Stepwise substitutions in a minibinder against an EthD domain-containing protein

The target is an EthD domain-containing protein from Hypericibacter.

Target sequence: MLKLVVVCHRREGWSRERFRRYFREVHGPLATAIPHVTRYVQNFVEPDEIEGDPPWDAVIEFWFADRAAYDAAWASPEGRRAAGDNPNCMDMARTSWGLVDEVVVRG

Starting binder sequence: SQEELAKEFFEELYESNFVKSGKKPVPPEKVKKFLEDWLKKNKDKIDEEFKELLNQIIKMLEFLEEDITPEQVKNIFKTMFGDSKIFDEIFNQ

Modelled complex:
Amino acid sequence: MLKLVVVCHRREGWSRERFRRYFREVHGPLATAIPHVTRYVQNFVEPDEIEGDPPWDAVIEFWFADRAAYDAAWASPEGRRAAGDNPNCMDMARTSWGLVDEVVVRG
Amino acid sequence: SQEELAKEFFEELYESNFVKSGKKPVPPEKVKKFLEDWLKKNKDKIDEEFKELLNQIIKMLEFLEEDITPEQVKNIFKTMFGDSKIFDEIFNQ
């Protein structure tokens, strides 16, 4: 099993509210069309008066069965469309991603 | 053919002020109107796949409030048509 994490920064000039609506309502459907993705989760910042907000605007999680599924997903037309939408809603210079080894300590 | 229809569409888009370098940003509503007019004109010729791609672009435009630059317009179309050989031939020469 492979997991991809994307740490998203919203497009310059956008509020978090506008970013959240676009990401959920426009980008989300593009992402759910990607083949070979077994789970897709959007995590948006929840305001925290005590600790303050993080410097990022969302954390996105994708799950894949294995490396072959991961490669096939991003090679697909749907995968390229979803990734291609990133500059429409994200600050690409600040947004980053990486594969992670998900360890469930308590489930 | 759908290939010939797509070429006509991209040529009309390319010749518009919406995607030409150096042109002023335009309201997203003007680009949306162009798409809606083209869809209406070609409703009997266009297949469901191409129609769905154009409708997705209309949805993207509906979420934009600021005027958009030619580069931003191109990227919106590239999002849906980046795999199209015809798009590449016209826009990435």

All structures and outcomes described here come from computational prediction and evaluation of the binding interface, not from measurement.

The first step changes the binder's methionine 60 to isoleucine and asparagine 75 to tyrosine, and predicted binding gets better. Ile60, in helix 3, only grazes the target, as methionine did. In helix 4, Asn75 hardly reached target Asn88, whereas Tyr75 packs against target Gly84 and Pro87 and hydrogen bonds to the Gly84 backbone. Glycine leaves room for a ring, which plausibly helps, but neither substitution is tested alone and neighboring contacts also shift. Both are carried forward.

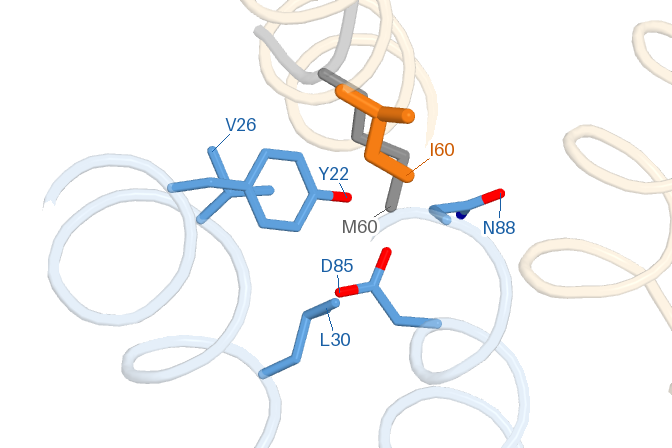
Methionine 60 to isoleucine near target Tyr22, Val26, Asp85 and Asn88, with the old side chain gray, the new one orange and target residues blue. In every panel, a dashed line is a polar contact in that particular model; the text follows the consensus of the predictions, so the two can differ.

In this binder, changing phenylalanine 63 to tyrosine and tyrosine 75 to proline sharply reduces predicted binding. Phe63, in helix 3, had rested against target Arg21, Tyr22, Glu25 and Val26, but the variant cannot be placed reliably on the target. The added hydroxyl may fit poorly, or proline may disturb helix 4 while removing the Tyr75 contacts. Neither is kept.

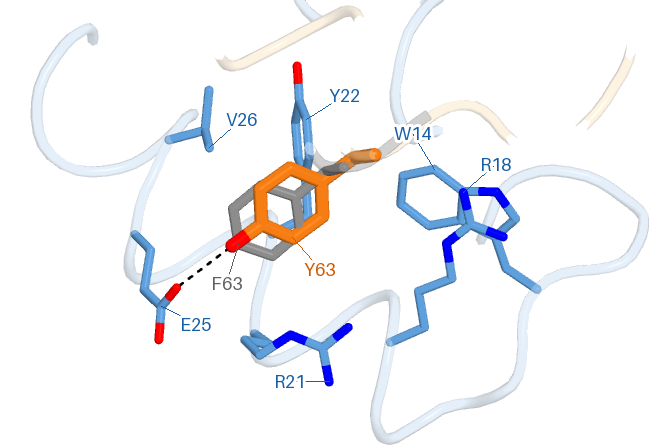
Phenylalanine 63 to tyrosine, with target Arg21, Tyr22, Glu25 and Val26.

With isoleucine 60 changed to valine and leucine 64 to glutamine, the predicted hold is neither tighter nor looser. Val60 packs against target Asn88. In the loop after helix 3, Gln64 hydrogen bonds to target Arg11, which leucine only brushed, but the binder's Glu66 loses its salt bridge to that arginine. These effects may cancel, and the best design so far stands.

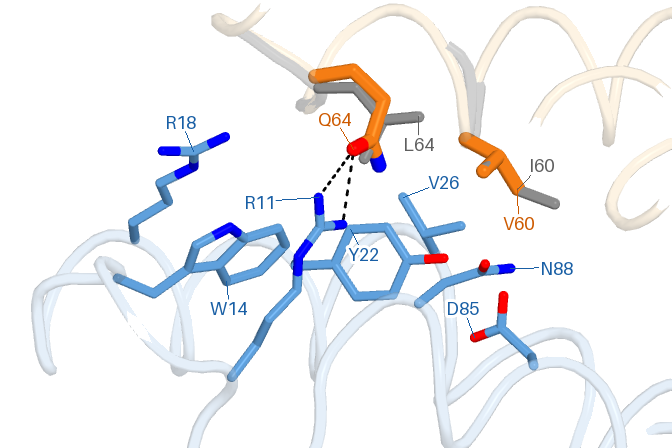
Isoleucine 60 to valine and leucine 64 to glutamine, with target Arg11, Arg18, Val26 and Asn88.

When it comes to isoleucine 60 to alanine with tyrosine 75 to tryptophan, predicted binding gets much worse. No dependable bound arrangement emerges. Alanine may leave a gap, and tryptophan may be too bulky for the surface at target Gly84 and Pro87, but the two effects cannot be separated. Both substitutions are dropped.

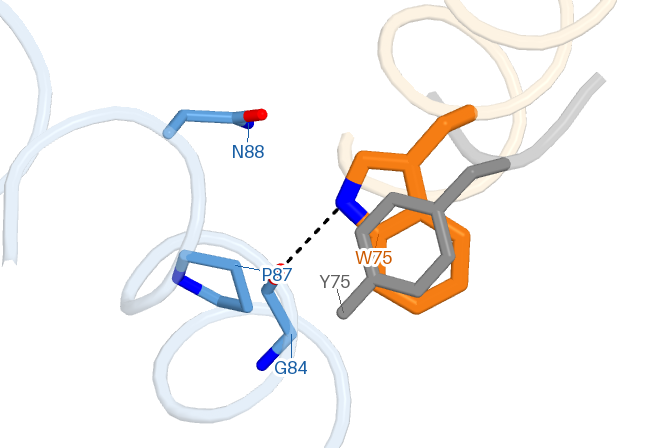
Tyrosine 75 to tryptophan, with target Gly84, Pro87 and Asn88.

Changing leucine 64 to glutamate boosts predicted binding. A loop residue that made only glancing contact now forms a salt bridge with target Arg11, although the binder's Glu66 gives up its bridges to Arg11 and Arg18. The binder's Tyr75 and Thr79 also gain contact with target Asn88. A negative charge appears to suit this arginine-rich edge better than a hydrocarbon does, and Glu64 joins the best design so far.

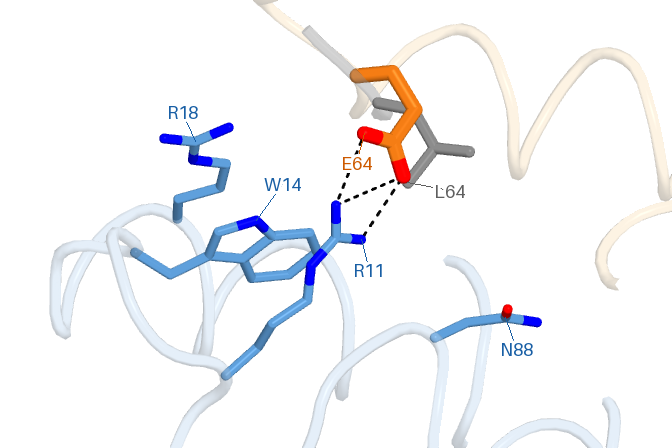
Leucine 64 to glutamate, with target Arg11, Trp14 and Arg18.

The next step changes phenylalanine 63 to isoleucine and tyrosine 75 to asparagine, and the predicted hold is far looser. The binder loses the rings that lay against the target around Tyr22 and Pro87, and its position becomes uncertain. Either loss could be responsible, and both rings are retained.

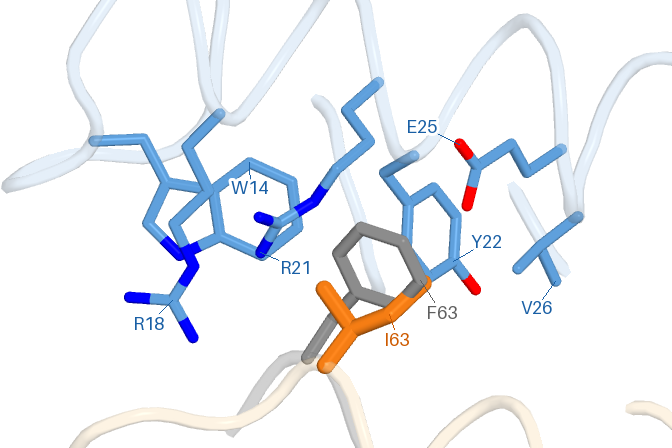
Phenylalanine 63 to isoleucine, with target Arg21, Tyr22, Glu25 and Val26.

For phenylalanine 63 to lysine with glutamate 64 to serine, predicted binding gets much worse. The variant has no convincing placement. Lysine brings a positive charge toward target Arg18 and Arg21 in place of a packed ring, and serine cannot form the salt bridge with target Arg11. Both are plausible costs, and the pair is discarded.

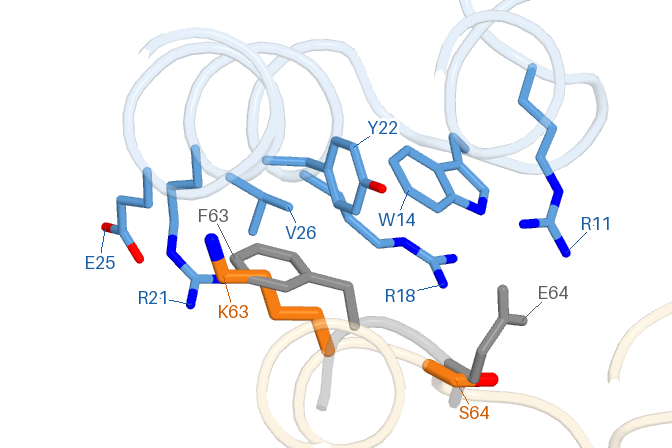
Phenylalanine 63 to lysine and glutamate 64 to serine, laid onto the earlier design's pose, with target Arg11, Arg18, Arg21 and Tyr22.

Changing lysine 74 to valine does not appreciably alter predicted binding. Neither side chain at this helix 4 position is in lasting contact with the target. Elsewhere, the binder's Phe63 picks up target Trp14, while its Tyr75 and Thr79 lose Asn88. The best design so far is unchanged.

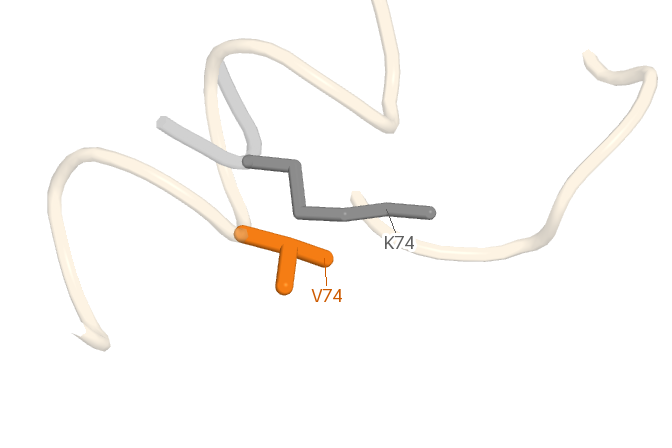
Lysine 74 to valine, with no target residue close enough to draw.

With the binder's serine 84 changed to glutamate, the predicted hold is looser. This loop position stays clear of the target before and after. Contacts of the binder's Tyr75 and Thr79 shift much as in the previous, neutral step, so they do not explain the decline. Serine stays.

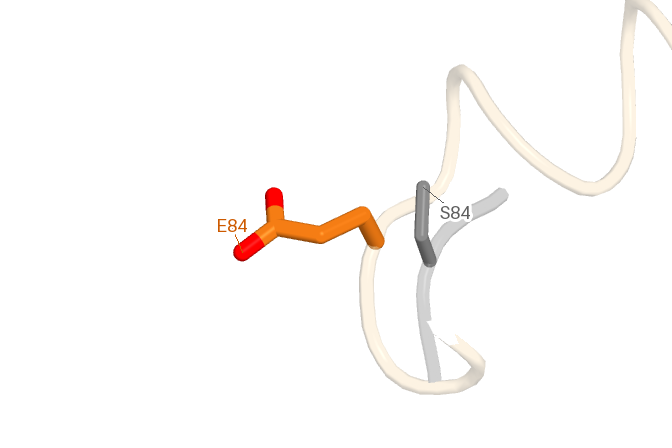
Serine 84 to glutamate, with no target residue close enough to draw.

As for isoleucine 60 to tryptophan with glutamate 65 to glutamine, predicted binding gets much worse. Trp60 packs against target Tyr22 and Asn88, but the binder's Tyr75 loses its packing on Pro87 and Asn88, which suggests crowding. In the loop, Gln65 makes a hydrogen bond to target Arg18 where glutamate made a salt bridge. Either the bulk or the lost charge could account for the result, and neither substitution is kept.

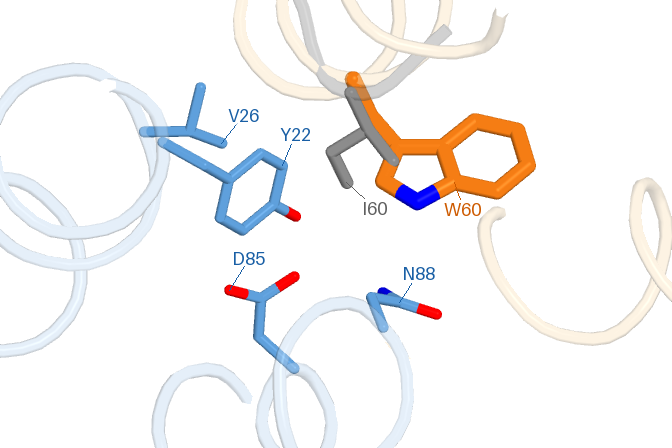
Isoleucine 60 to tryptophan, with target Tyr22, Val26, Asp85 and Asn88.

Changing leucine 53 to glutamine and phenylalanine 63 to glutamate greatly reduces predicted binding. No reliable complex is obtained. Leu53, in helix 3, had only light contact with target Arg81, whereas Glu63 would put a carboxylate beside target Val26 and the like-charged Glu25. Position 63 is the likelier cause, though it is not isolated here. Both are dropped.

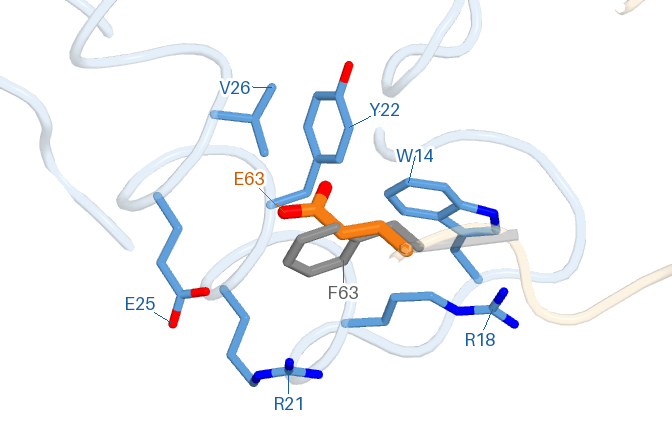
Phenylalanine 63 to glutamate, laid onto the earlier design's pose, with target Arg21, Tyr22, Glu25 and Val26.

When the only substitution is phenylalanine 63 to isoleucine, the predicted hold is far looser. This substitution alone is enough to leave the binder without a well-defined position. Hydrophobicity therefore seems insufficient, probably because a short, branched side chain cannot span the target from Arg21 to Val26 as a flat ring does. Phe63 stays.

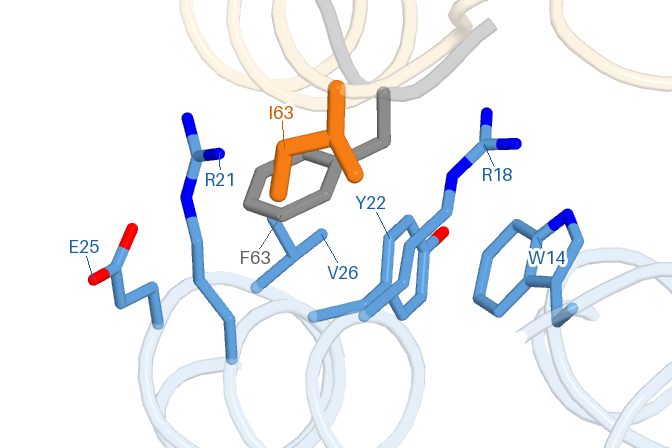
Phenylalanine 63 to isoleucine, with target Arg21, Tyr22, Glu25 and Val26.

For glutamine 56 to isoleucine with lysine 74 to valine, predicted binding gets better. Gln56, in helix 3, had been only skimming target Leu30, whereas Ile56 packs against it, pairing two nonpolar side chains. Val74 remains out of contact, and the binder's Phe63 again reaches target Trp14. Since Val74 alone was neutral, Ile56 probably supplies the gain. Both enter the best design so far.

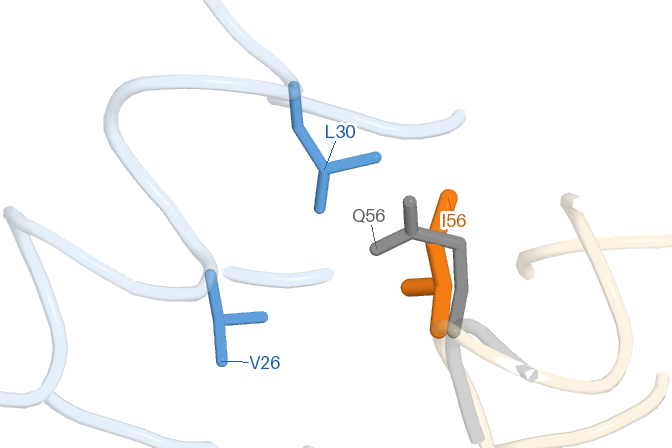
Glutamine 56 to isoleucine, with target Val26 and Leu30.

Changing serine 16 to leucine does not noticeably alter predicted binding. This binder loop residue makes no sustained contact in either form, so the added hydrophobic surface apparently has nothing on the target to meet. It is not carried forward.

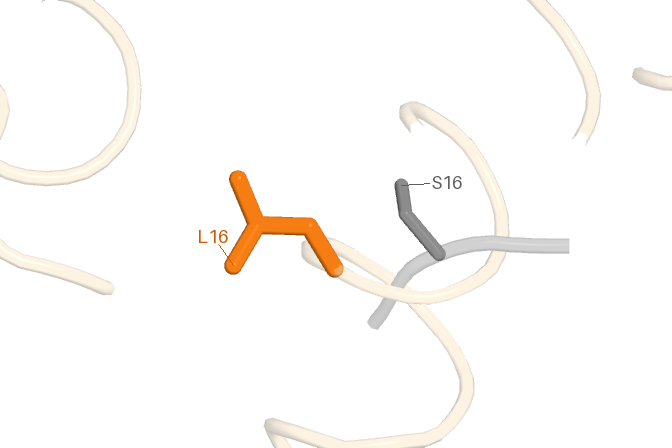
Serine 16 to leucine, with no target residue close enough to draw.

With leucine 53 changed to tyrosine and threonine 79 to tyrosine, the predicted hold is looser. Tyr53 keeps leucine's packing on target Arg81 and adds a hydrogen bond to it. In helix 4, where threonine made only slight contact, Tyr79 packs against target Arg81, Gly84 and Asp85 and hydrogen bonds to Asp85 and Asn88. These richer contacts do not explain the decline, and the pair is discarded.

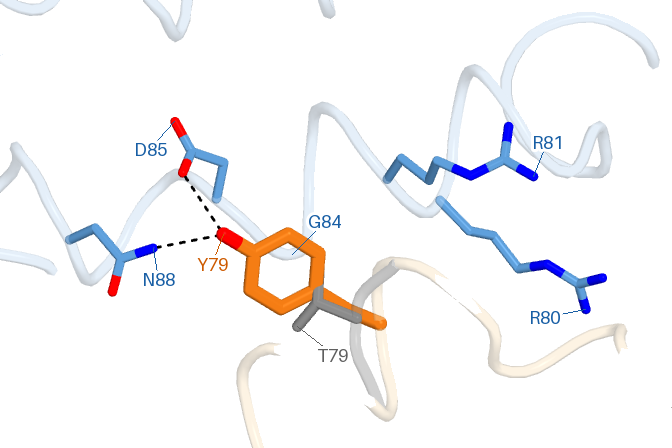
Threonine 79 to tyrosine, with target Arg81, Gly84, Asp85 and Asn88.

When it comes to phenylalanine 63 to isoleucine with methionine 80 to leucine, predicted binding gets much worse. Met80, in helix 4, had packed against target Leu30 and Arg81, but the variant's placement is too uncertain to show what leucine does there. Ile63 alone had a similar effect earlier, so little can be concluded about Leu80. Neither is kept.

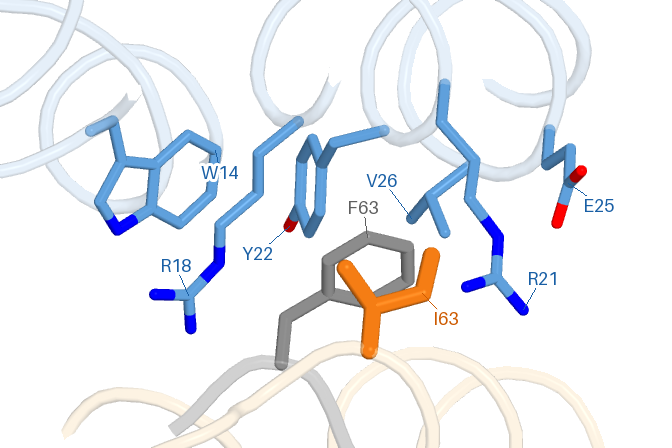
Phenylalanine 63 to isoleucine, with target Trp14, Arg21, Tyr22 and Val26.

Made alone in the design that now carries Ile56 and Val74, the change from phenylalanine 63 to isoleucine greatly reduces predicted binding. This time the contacts can be read. Ile63 keeps the backbone hydrogen bond to target Arg18 and the packing on Tyr22, but loses Trp14, Arg21, Glu25 and Val26. New contacts from the binder's Ile60 and Glu64 do not compensate, which supports the view that the ring's breadth matters. Phe63 is retained.

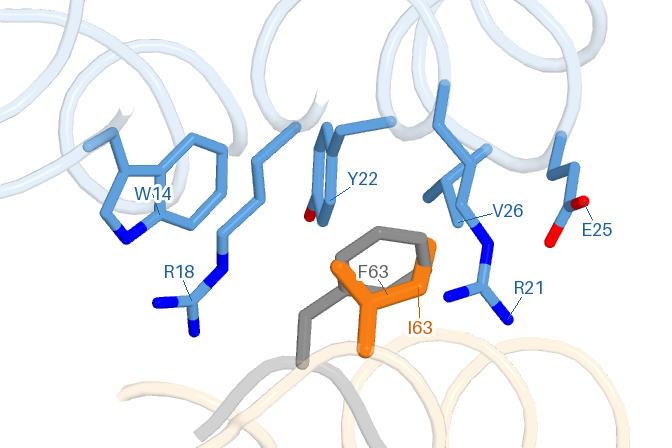
Phenylalanine 63 to isoleucine, with target Trp14, Arg18, Arg21, Tyr22, Glu25 and Val26.

After changing glutamate 49 to tyrosine and aspartate 83 to tryptophan, the predicted hold is far looser. Tyr49, in helix 3, hydrogen bonds to target Arg81, which glutamate scarcely reached. In the loop after helix 4, Trp83 rests on target Pro77, giving up aspartate's packing and salt bridge with Arg80. That lost charge pair is a likely cause, although it is not tested separately. Both substitutions are dropped.

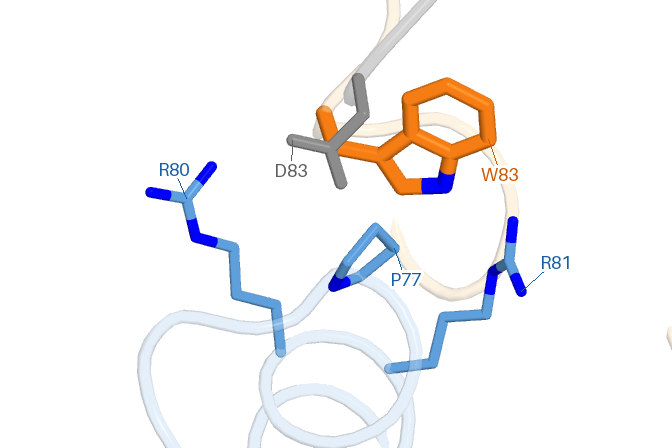
Aspartate 83 to tryptophan, with target Pro77, Arg80 and Arg81.

For threonine 79 to isoleucine, predicted binding stays about where it was. Ile79 packs against target Arg81 and Gly84, which threonine met only lightly, but extra nonpolar contact seems to offer little on this rather polar surface. Threonine stays.

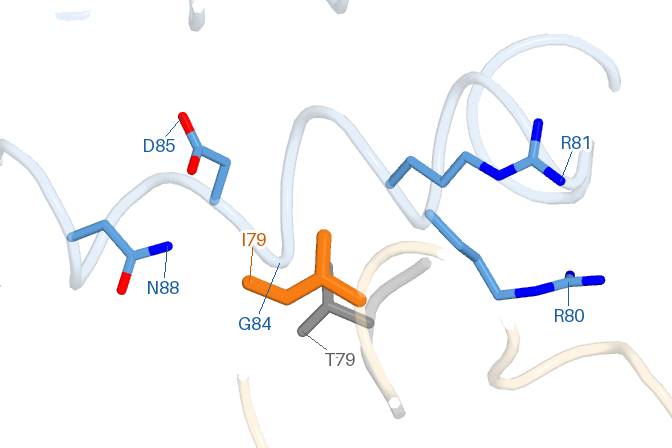
Threonine 79 to isoleucine, with target Arg81, Gly84 and Asp85.

The best design overall carries glutamine 56 to isoleucine, methionine 60 to isoleucine, leucine 64 to glutamate, lysine 74 to valine and asparagine 75 to tyrosine. Its interface is modelled with confidence, and it is predicted to bind far better than the starting design.

Final binder sequence: SQEELAKEFFEELYESNFVKSGKKPVPPEKVKKFLEDWLKKNKDKIDEEFKELLNIIIKILEFEEEDITPEQVVYIFKTMFGDSKIFDEIFNQ

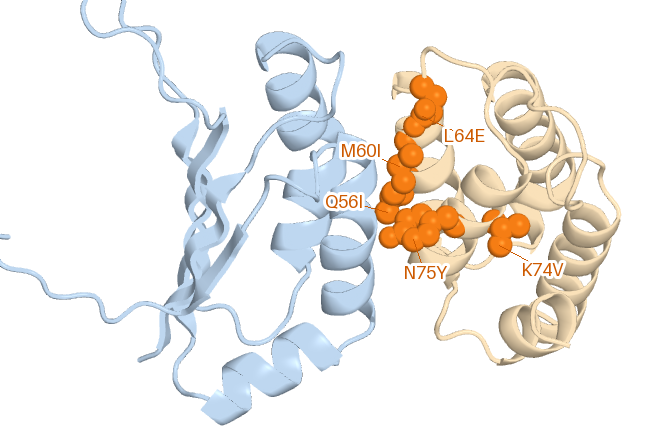
The whole final complex, with the target pale blue, the binder pale orange and the side chains that differ from the start as orange spheres.

Against this target, the predictions favor a nonpolar core flanked by acidic residues. The best-supported requirement is the binder's Phe63, whose ring covers target Trp14, Arg21, Tyr22, Glu25 and Val26. The binder's Ile56 and Met80 meet target Leu30, Ile60 meets Val26, and Leu53 and Met80 lie against Arg81. A medium-sized aliphatic side chain appears to suit binder position 60, and tyrosine suits position 75, opposite target Gly84 and Pro87. At the edges, the binder's Glu64, Glu65 and Asp83 pair with target Arg11, Arg18 and Arg80, respectively.

The predictions argue most firmly against replacing Phe63, as every variant without it fares much worse. On the weaker evidence of paired substitutions, they also disfavor removing those acidic side chains, replacing Tyr75, placing alanine or tryptophan at position 60, and putting tyrosines at both 53 and 79. Single substitutions away from the interface bring no predicted gain, and added contacts do not by themselves mean tighter predicted binding.